The target was an acyl carrier protein from Hyphomicrobiales, or possibly one domain of it. Its site was a largely helical surface, with a hydrophobic patch bordered by loops and acidic side chains.

Target sequence: MSELQAAKAVLSRALFIPEAMIGDDADISAVKPMDSLAFESLVLEIERHLGVEFDVVRLIGVKSVRDLAAVLEKAG

Starting binder, a nanobody (VHH): QVKLEESGGGLVQAGGSLRLSCAASGRTFSILILGWFRQTPGKERELVAAIVISLGRIHYADSVKGRFTISRDNAKSTVYLQMNSLKPEDTAVYYCAAYTSIGLGLYWGPGTQVTVSS

Predicted starting complex, target first:
Amino acid sequence: MSELQAAKAVLSRALFIPEAMIGDDADISAVKPMDSLAFESLVLEIERHLGVEFDVVRLIGVKSVRDLAAVLEKAG
Amino acid sequence: QVKLEESGGGLVQAGGSLRLSCAASGRTFSILILGWFRQTPGKERELVAAIVISLGRIHYADSVKGRFTISRDNAKSTVYLQMNSLKPEDTAVYYCAAYTSIGLGLYWGPGTQVTVSS
């Protein structure tokens, strides 16, 4: 699974949106507004994907699906 | 849409303490992560400490663990950085930053100078 596909899978589970609706270069907030509950779910799904506790501060400045993929790549 | 203002910087001797404050105003309900960064001339800003607002989860840079404490006052949307056992290498401009749900935007305060003399 590429890190881009992993980012889409994590977002799909956190936001309850089919992966097919998430573009490679999509702005995450344009896909679905990120409220605090969605953000909490995103953190948990990232940790589930990585299998370890995740340093949430790495999400600071993430805006796009590709930004998230880069964070997952470096954390893995 | 979110404004941040730091205060509490200044000059202090090594081994001393300072407390920084970051007052957030505007759409503060949108803040997901509130944190402190620092920057020395010619270098990029580095993360010092951050708090995930809804979870209360706190992160510290390794260089400040055990010396710095981040805390908050939710009623005022104010975050504090208590800096103890200060070292000359802590000298920097300290910035408050907010990562928000509004377009996942990142907002910065103007910064406050901290200078630690030996």

Numbering ran sequentially along each chain, without an antibody scheme. The target's patch included Phe39, Val56, Val57 and Ile60, with Glu40, Glu47 and Asp55 nearby, and Ile28, Met34 and Lys63 on another edge. All structures were modelled, and each change was judged by a predicted rating of the interface, with nothing measured. Replacements were always in the binder, and the residues they touched belonged to the target. Each mutant was compared with the parent sequence, meaning the best design up to that point.

The first mutant was p.Ile33Leu/p.Ser54Pro/p.Tyr99Phe/p.Leu104Ile. Binder Ile33 had rested on target Phe39 and Ile60, Ser54 had hydrogen-bonded to Glu40, and Leu104 had covered Ile28, Met34 and Lys63. Tyr99, in CDR3, had lain against Phe39 and the stretch from Leu59 to Val62, hydrogen-bonding to the backbone of Leu59 and Val62. Computed binding stayed about level, and the parent sequence was kept. The hydrogen bonds disappeared, Leu33 held only Ile60, and Ile104 merely grazed Ser29. However, Phe99 retained much of the ring's packing, and binder Ile102 settled onto target Ile28, Met34 and Phe39, perhaps offsetting the losses.

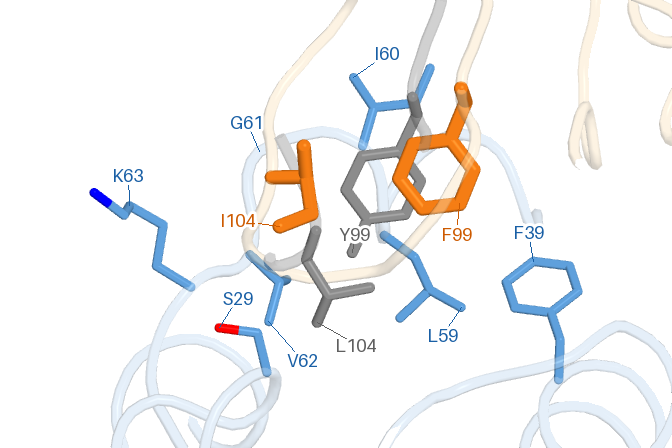
The p.Tyr99Phe and p.Leu104Ile replacements near target Phe39, Ile60 and Lys63, with old side chains gray, new ones orange and target residues blue. These views use one predicted model apiece and draw its polar contacts as dashes; the description keeps to bonds found in a majority of the models.

In p.Val52Asn/p.Ile58Thr/p.Gly103Pro/p.Gly105Pro, the only firm contact at stake was that of binder Val52 with target Phe39 and Val56; Gly103 had just brushed Ser29 and Lys63. The mutant ranked far worse, and no reliable complex emerged. A polar amide on the hydrophobic patch could have been responsible, as could prolines restricting a glycine-rich CDR3.

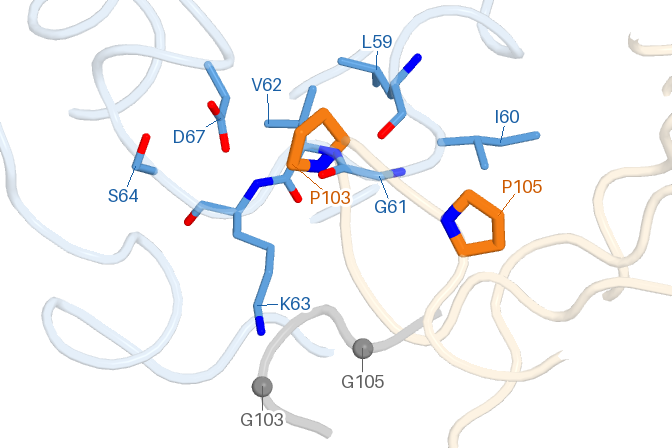
The p.Gly103Pro and p.Gly105Pro replacements overlaid on the parent's pose, near target Leu59 to Ser64.

Next came p.Leu32Tyr/p.Arg57Val/p.His59Ile/p.Leu104Trp. Binder Leu32 had touched target Ser36 and Phe39, Arg57 had formed a salt bridge with Glu47, His59 had hydrogen-bonded to Asp55, and Leu104 had sat by Met34. Predicted affinity fell sharply, leaving the binder's placement uncertain. The mutant removed polar partners of the acidic edge while adding bulk elsewhere, and these effects could not be separated.

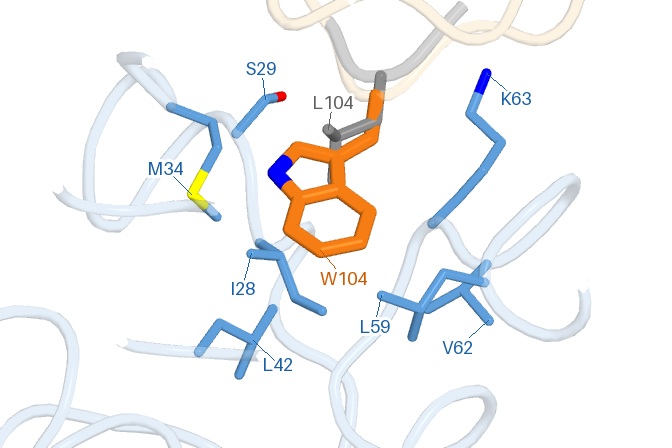
The p.Leu104Trp replacement beside target Ile28, Met34, Val62 and Lys63.

On its own, p.Arg57Leu changed the CDR2 arginine that paired with target Glu47 and leaned on Val56. It came out behind in the prediction. Leu57 hardly reached Val56, and binder Ile33 slipped off Phe39. The arginine's charge and length both probably mattered, since a shorter, neutral side chain could not pair with the carboxylate.

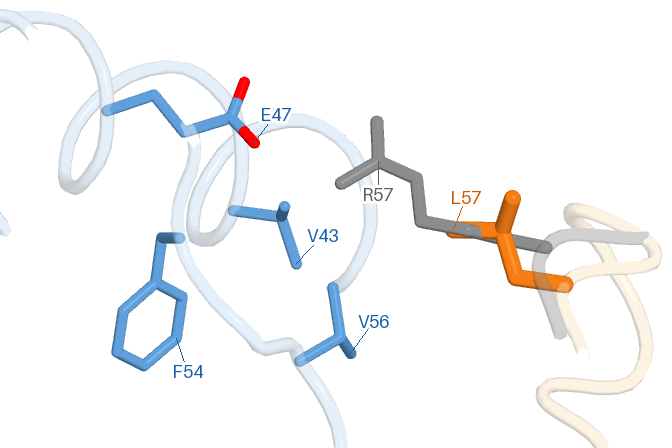
The p.Arg57Leu replacement near target Val43, Glu47 and Val56.

The mutant p.Leu55Tyr/p.Tyr99Met/p.Ser101Asn altered binder Leu55, which lay against target Glu40, Tyr99 with its packing and backbone bonds, and Ser101, which skimmed Met34. Computed binding went down steeply, with no trustworthy arrangement to inspect. A flexible methionine may have been a poor substitute for the ring here, though the other replacements could have contributed.

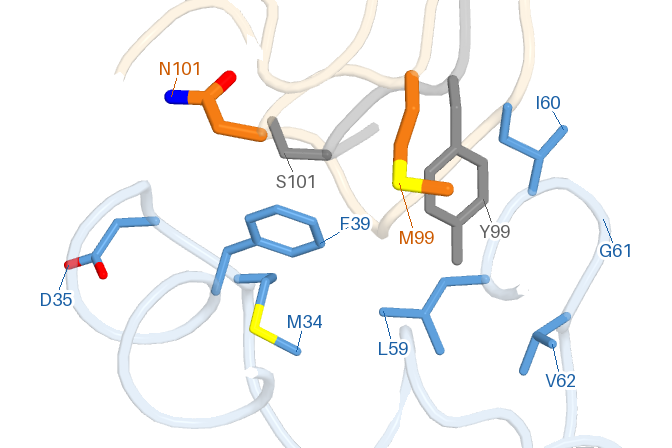
The p.Tyr99Met and p.Ser101Asn replacements near target Met34, Phe39 and Ile60.

With p.Leu55Thr/p.Gly103Ala/p.Leu104Phe, the changes fell on binder Leu55 beside target Glu40, Gly103 at the fringe of Ser29 and Lys63, and Leu104 on Ile28, Met34 and Lys63. The combination was expected to hurt. Ala103 and Phe104 kept their predecessors' neighbors, so the larger ring found no new partner. Thr55 lost touch with the target and binder Tyr99 left Phe39, suggesting a looser fit without identifying which replacement caused it.

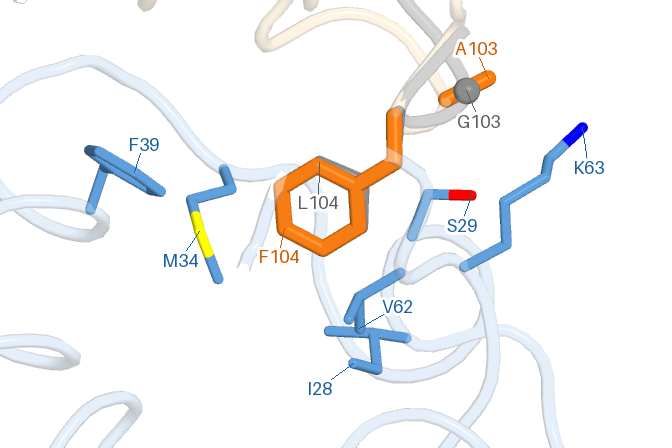
The p.Leu104Phe and p.Gly103Ala replacements near target Ile28, Ser29, Met34 and Lys63.

The single replacement p.Leu55Pro removed the same leucine from its place against target Glu40. Predicted affinity was essentially unchanged, and the parent sequence stayed. Pro55 made no lasting contact, which suggested that a hydrophobic side chain against this glutamate had added little.

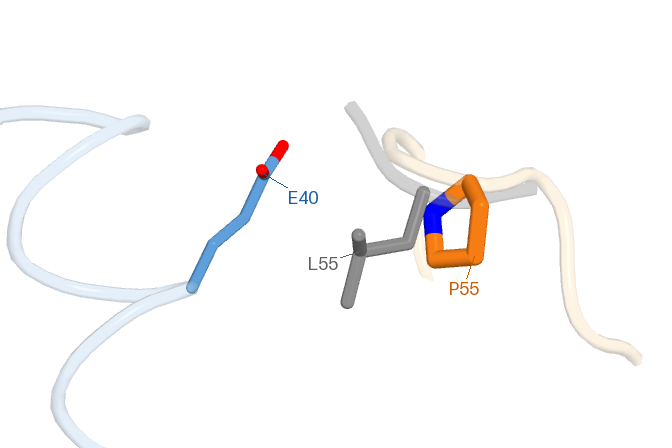
The p.Leu55Pro replacement beside target Glu40.

In p.Tyr99His, a smaller ring took over from the tyrosine that spanned target Phe39 and Leu59 to Val62. This mutant ranked much worse and could not be placed with confidence. Histidine is more polar and shorter than tyrosine, so it probably neither covered the hydrophobic surface well nor reached the same backbone atoms.

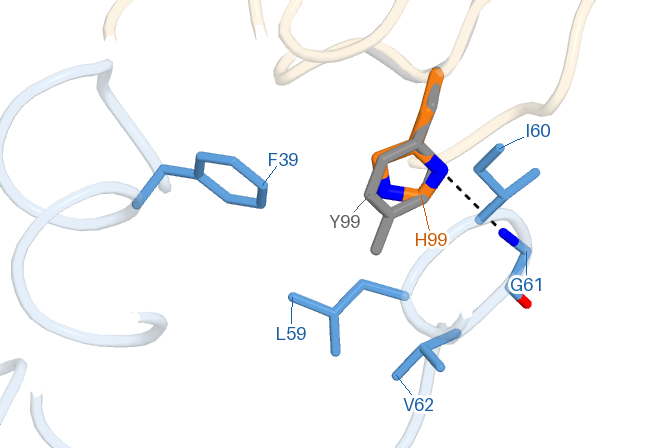
The p.Tyr99His replacement among target Phe39, Leu59, Ile60, Gly61 and Val62.

The mutant p.Val52Phe/p.Ser54Thr/p.Leu104His changed binder Val52 on target Phe39 and Val56, Ser54 at Glu40, and Leu104 at the Met34 edge. Computed binding went down. Phe52 additionally reached Val43, but Thr54 touched Glu40 without a hydrogen bond and His104 had no stable partner. Binder Ile102 moved onto Ile28, Met34 and Phe39, while binder Tyr99 lost Leu59 and Gly61 and framework Phe37 lost Ile60. The new packing apparently did not repay what was displaced.

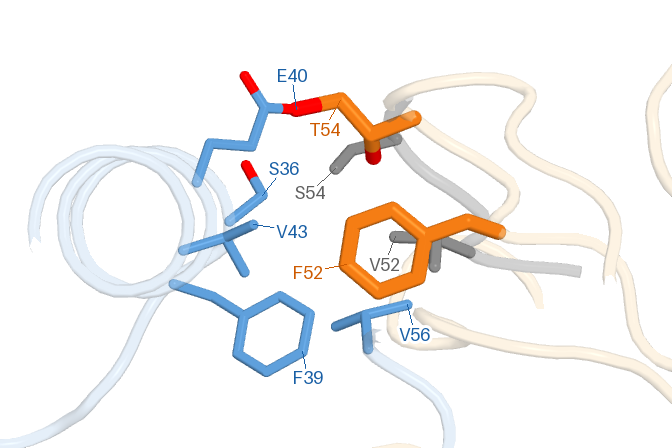
The p.Val52Phe and p.Ser54Thr replacements near target Phe39, Glu40, Val43 and Val56.

Then p.Ser54Pro/p.Arg57Glu/p.Tyr99Ile/p.Leu106Ala replaced the binder's partners for target Glu40 and Glu47, along with Tyr99 and Leu106, which both touched Ile60. It finished far behind in the prediction, without a dependable binding mode. Glu57 would have faced a like charge at Glu47, and the smaller CDR3 side chains would have covered less of Ile60; either could have been costly.

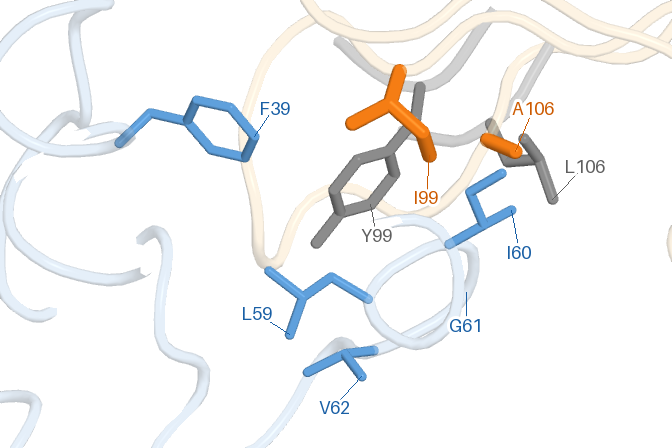
The p.Tyr99Ile and p.Leu106Ala replacements near target Phe39, Leu59 and Ile60.

In p.Arg57Tyr/p.His59Tyr/p.Tyr99Leu/p.Gly103Ser, the original binder residues had supplied, respectively, the salt bridge to target Glu47, the hydrogen bond to Asp55, the backbone bonds to Leu59 and Val62, and a glancing contact with Ser29 and Lys63. Predicted affinity dropped heavily, and the complex was poorly defined. Disturbing the polar contacts of CDR2 and CDR3 together was a plausible cause.

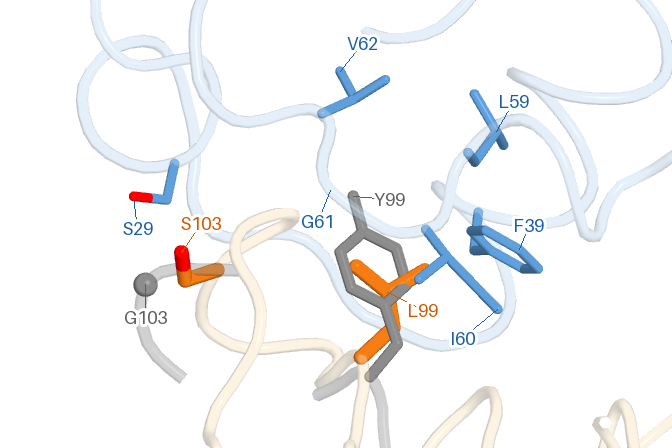
The p.Tyr99Leu and p.Gly103Ser replacements near target Ser29, Phe39, Ile60 and Val62.

The replacement p.Ile33Asn concerned a CDR1 side chain nestled against target Phe39 and Ile60. It was expected to hurt badly, and the model settled on no convincing orientation. Asparagine is similar in size but needs hydrogen-bond partners, which these side chains could not offer. With leucine tolerated in the first mutant, the position appeared to need hydrophobic character.

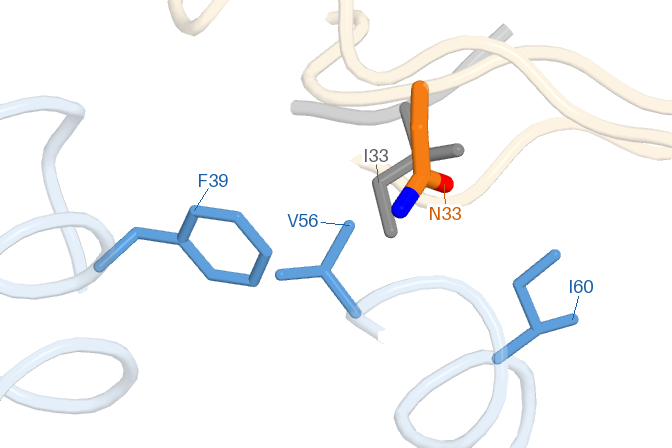
The p.Ile33Asn replacement beside target Phe39, Val56 and Ile60.

Also in CDR1, p.Phe29Asp changed a residue that had no persistent contact with the target. Computed binding went up, and this mutant became the parent sequence. Asp29 made no steady contact either, so the interface did not explain the gain; an effect on the loop's shape was one possibility.

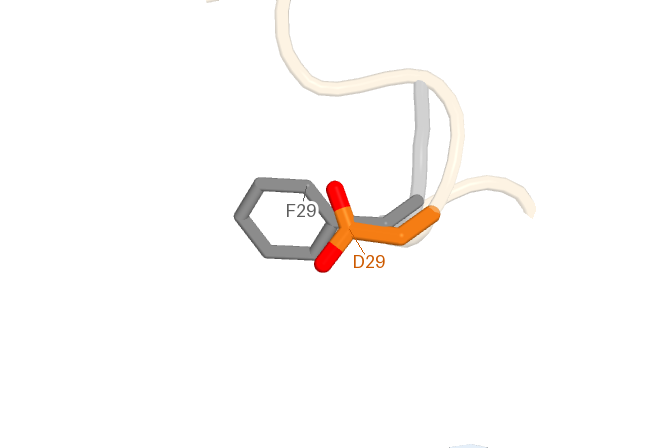
The p.Phe29Asp replacement, with no target residue close enough to be drawn.

On that background, p.Ile53Pro/p.Tyr99Phe/p.Thr100Val took away the hydroxyl through which binder Tyr99 could bond to the target backbone, and changed two residues that stood clear of the target. The mutant ranked about the same and was not adopted. Phe99 held target Phe39, Leu59 and Ile60, and Val100 brushed Met34. Binder Ile102 again gained Ile28, Met34 and Phe39, whereas binder Ile33 and Phe37 left Ile60 and Leu104 left Ile28. As in the first mutant, the hydroxyl seemed dispensable when the ring remained and other packing shifted.

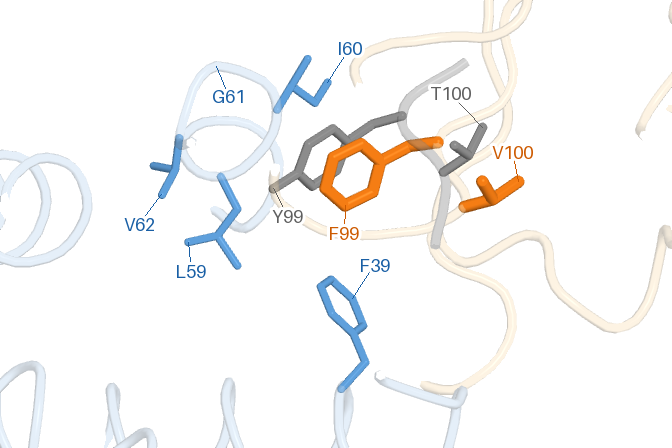
The p.Tyr99Phe and p.Thr100Val replacements near target Phe39, Leu59 and Ile60.

Made alone, p.Tyr99Leu removed both the ring lying across target Phe39 and Ile60 and its bonds to the backbone of Leu59 and Val62. Predicted affinity fell a long way, and no credible complex was obtained. In these surroundings, leucine presumably filled too little of the space the ring had occupied.

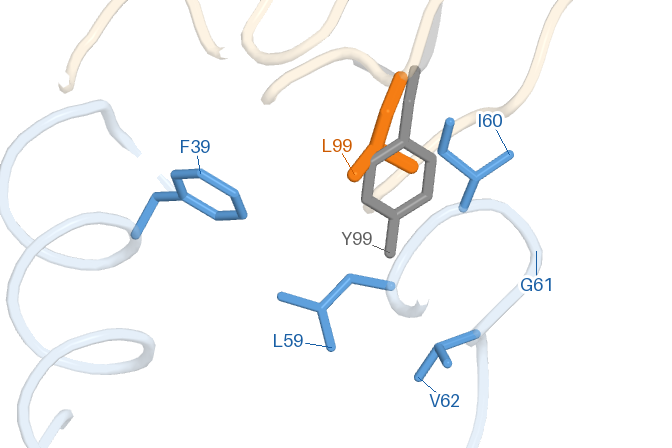
The p.Tyr99Leu replacement among target Phe39, Leu59, Ile60, Gly61 and Val62.

The mutant p.Leu34Ile/p.Ile53Pro/p.Ile58Leu/p.Ile102Val involved only binder residues without regular target contacts. It came out ahead in the prediction, and all four replacements joined Asp29 in the parent sequence. None of the new side chains touched the target consistently. They may have adjusted how the loops were held, but the contacts gave no explanation and no single replacement could be credited.

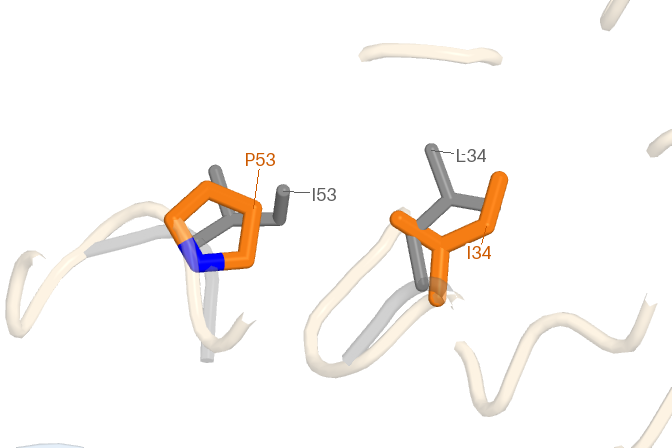
The p.Leu34Ile and p.Ile53Pro replacements, with no target residue near enough to be drawn.

From there, p.Leu32Phe/p.Tyr99Leu/p.Thr100Val changed binder Leu32 on target Ser36 and Phe39, Tyr99 along Leu59 to Val62, and the noncontacting Thr100. Computed binding went up, and all three were carried forward. Phe32 spread across Met34, Asp35, Ser36 and Phe39, while Leu99 touched only Ile60 and Val100 stayed clear. The backbone of binder Asp29 bonded to target Ser36, and Val102 reached Ile28. Binder Arg57 traded a salt bridge it had acquired with Glu53 for simple packing there, while binder Phe37 and Leu104 lost Ile60 and Ile28, respectively. Since p.Tyr99Leu alone had been so damaging in the prediction, its acceptance probably depended on context. The broader reach of Phe32 might have compensated, although Val100 and the newly inherited replacements were also candidates.

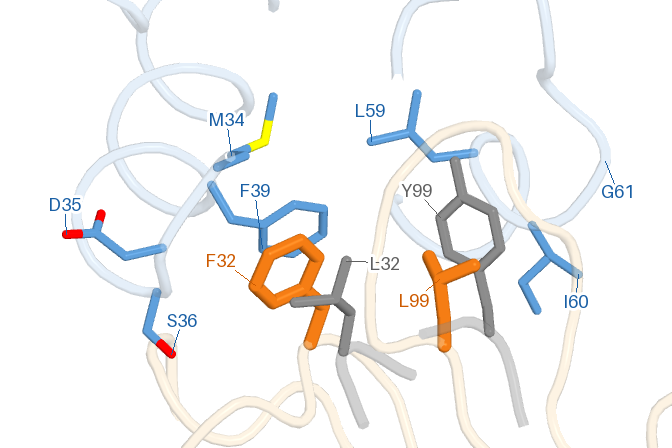
The p.Tyr99Leu and p.Leu32Phe replacements near target Met34, Asp35, Ser36, Phe39 and Ile60.

The mutant p.Phe32Thr/p.Arg57Tyr/p.Gly103Trp replaced binder Phe32 over target Met34 and Phe39, Arg57 paired with Glu47, and Gly103, whose backbone by then hydrogen-bonded to that of Val62. It ranked far worse, and its position on the target was unresolved. Lost aromatic coverage, lost charge and crowding at a close backbone contact were all possible reasons.

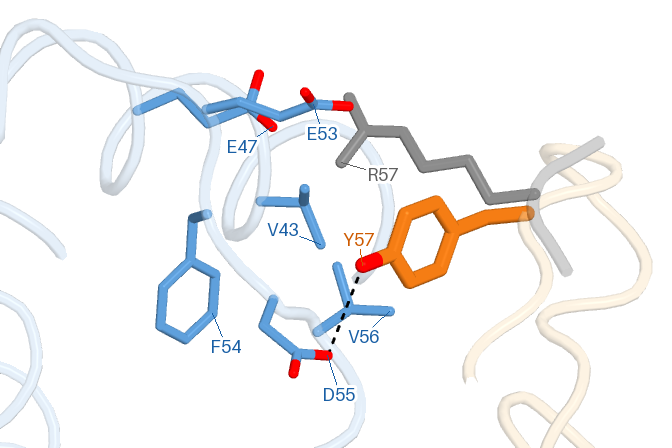
The p.Arg57Tyr replacement near target Val43, Glu47, Glu53 and Val56.

The best design overall therefore carried p.Phe29Asp/p.Leu32Phe/p.Leu34Ile/p.Ile53Pro/p.Ile58Leu/p.Tyr99Leu/p.Thr100Val/p.Ile102Val. It ranked far better than the starting nanobody, and its interface was predicted with confidence.

Final sequence: QVKLEESGGGLVQAGGSLRLSCAASGRTDSIFIIGWFRQTPGKERELVAAIVPSLGRLHYADSVKGRFTISRDNAKSTVYLQMNSLKPEDTAVYYCAALVSVGLGLYWGPGTQVTVSS

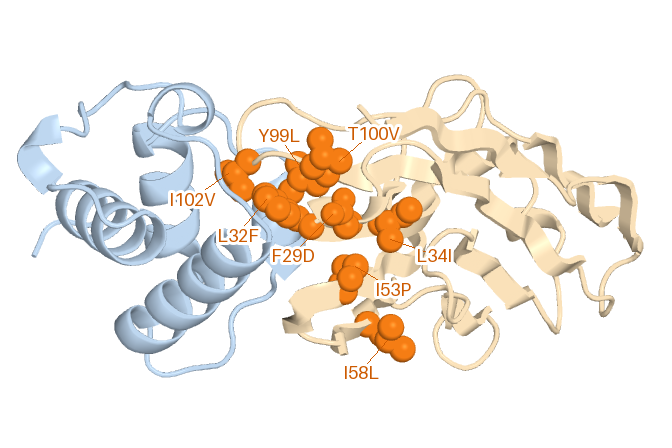
The whole final complex, with the target pale blue, the binder pale orange and side chains that differ from the start as orange spheres.

Taken together, the predictions favored hydrophobic coverage of the target's patch, with a positive charge at its acidic edge. In the best design, binder Phe32, Ile33 and Val102 surrounded target Phe39, with Phe32 and Val102 extending to Met34. Binder Ile33 and Val52 covered Val56, Leu99 and Leu106 covered Ile60, and framework Leu47 and CDR2 His59 lay on Val57. Binder Arg57 supplied the salt bridge to target Glu47, while the backbones of Asp29 and Gly103 bonded to Ser36 and Val62.

The clearest preferences were a hydrophobic side chain at binder position 33 and a long, positive one at 57. Position 99 favored tyrosine or phenylalanine, accepting leucine only alongside other changes that included Phe32. Position 55 tolerated proline, and changes away from the interface, notably Asp29, were expected to help. The predictions argued against asparagine at 33, histidine at 99 and removing the charge at 57. Less certainly, because these came only in combinations, they also disfavored replacing Gly103 or putting an aromatic ring at 104.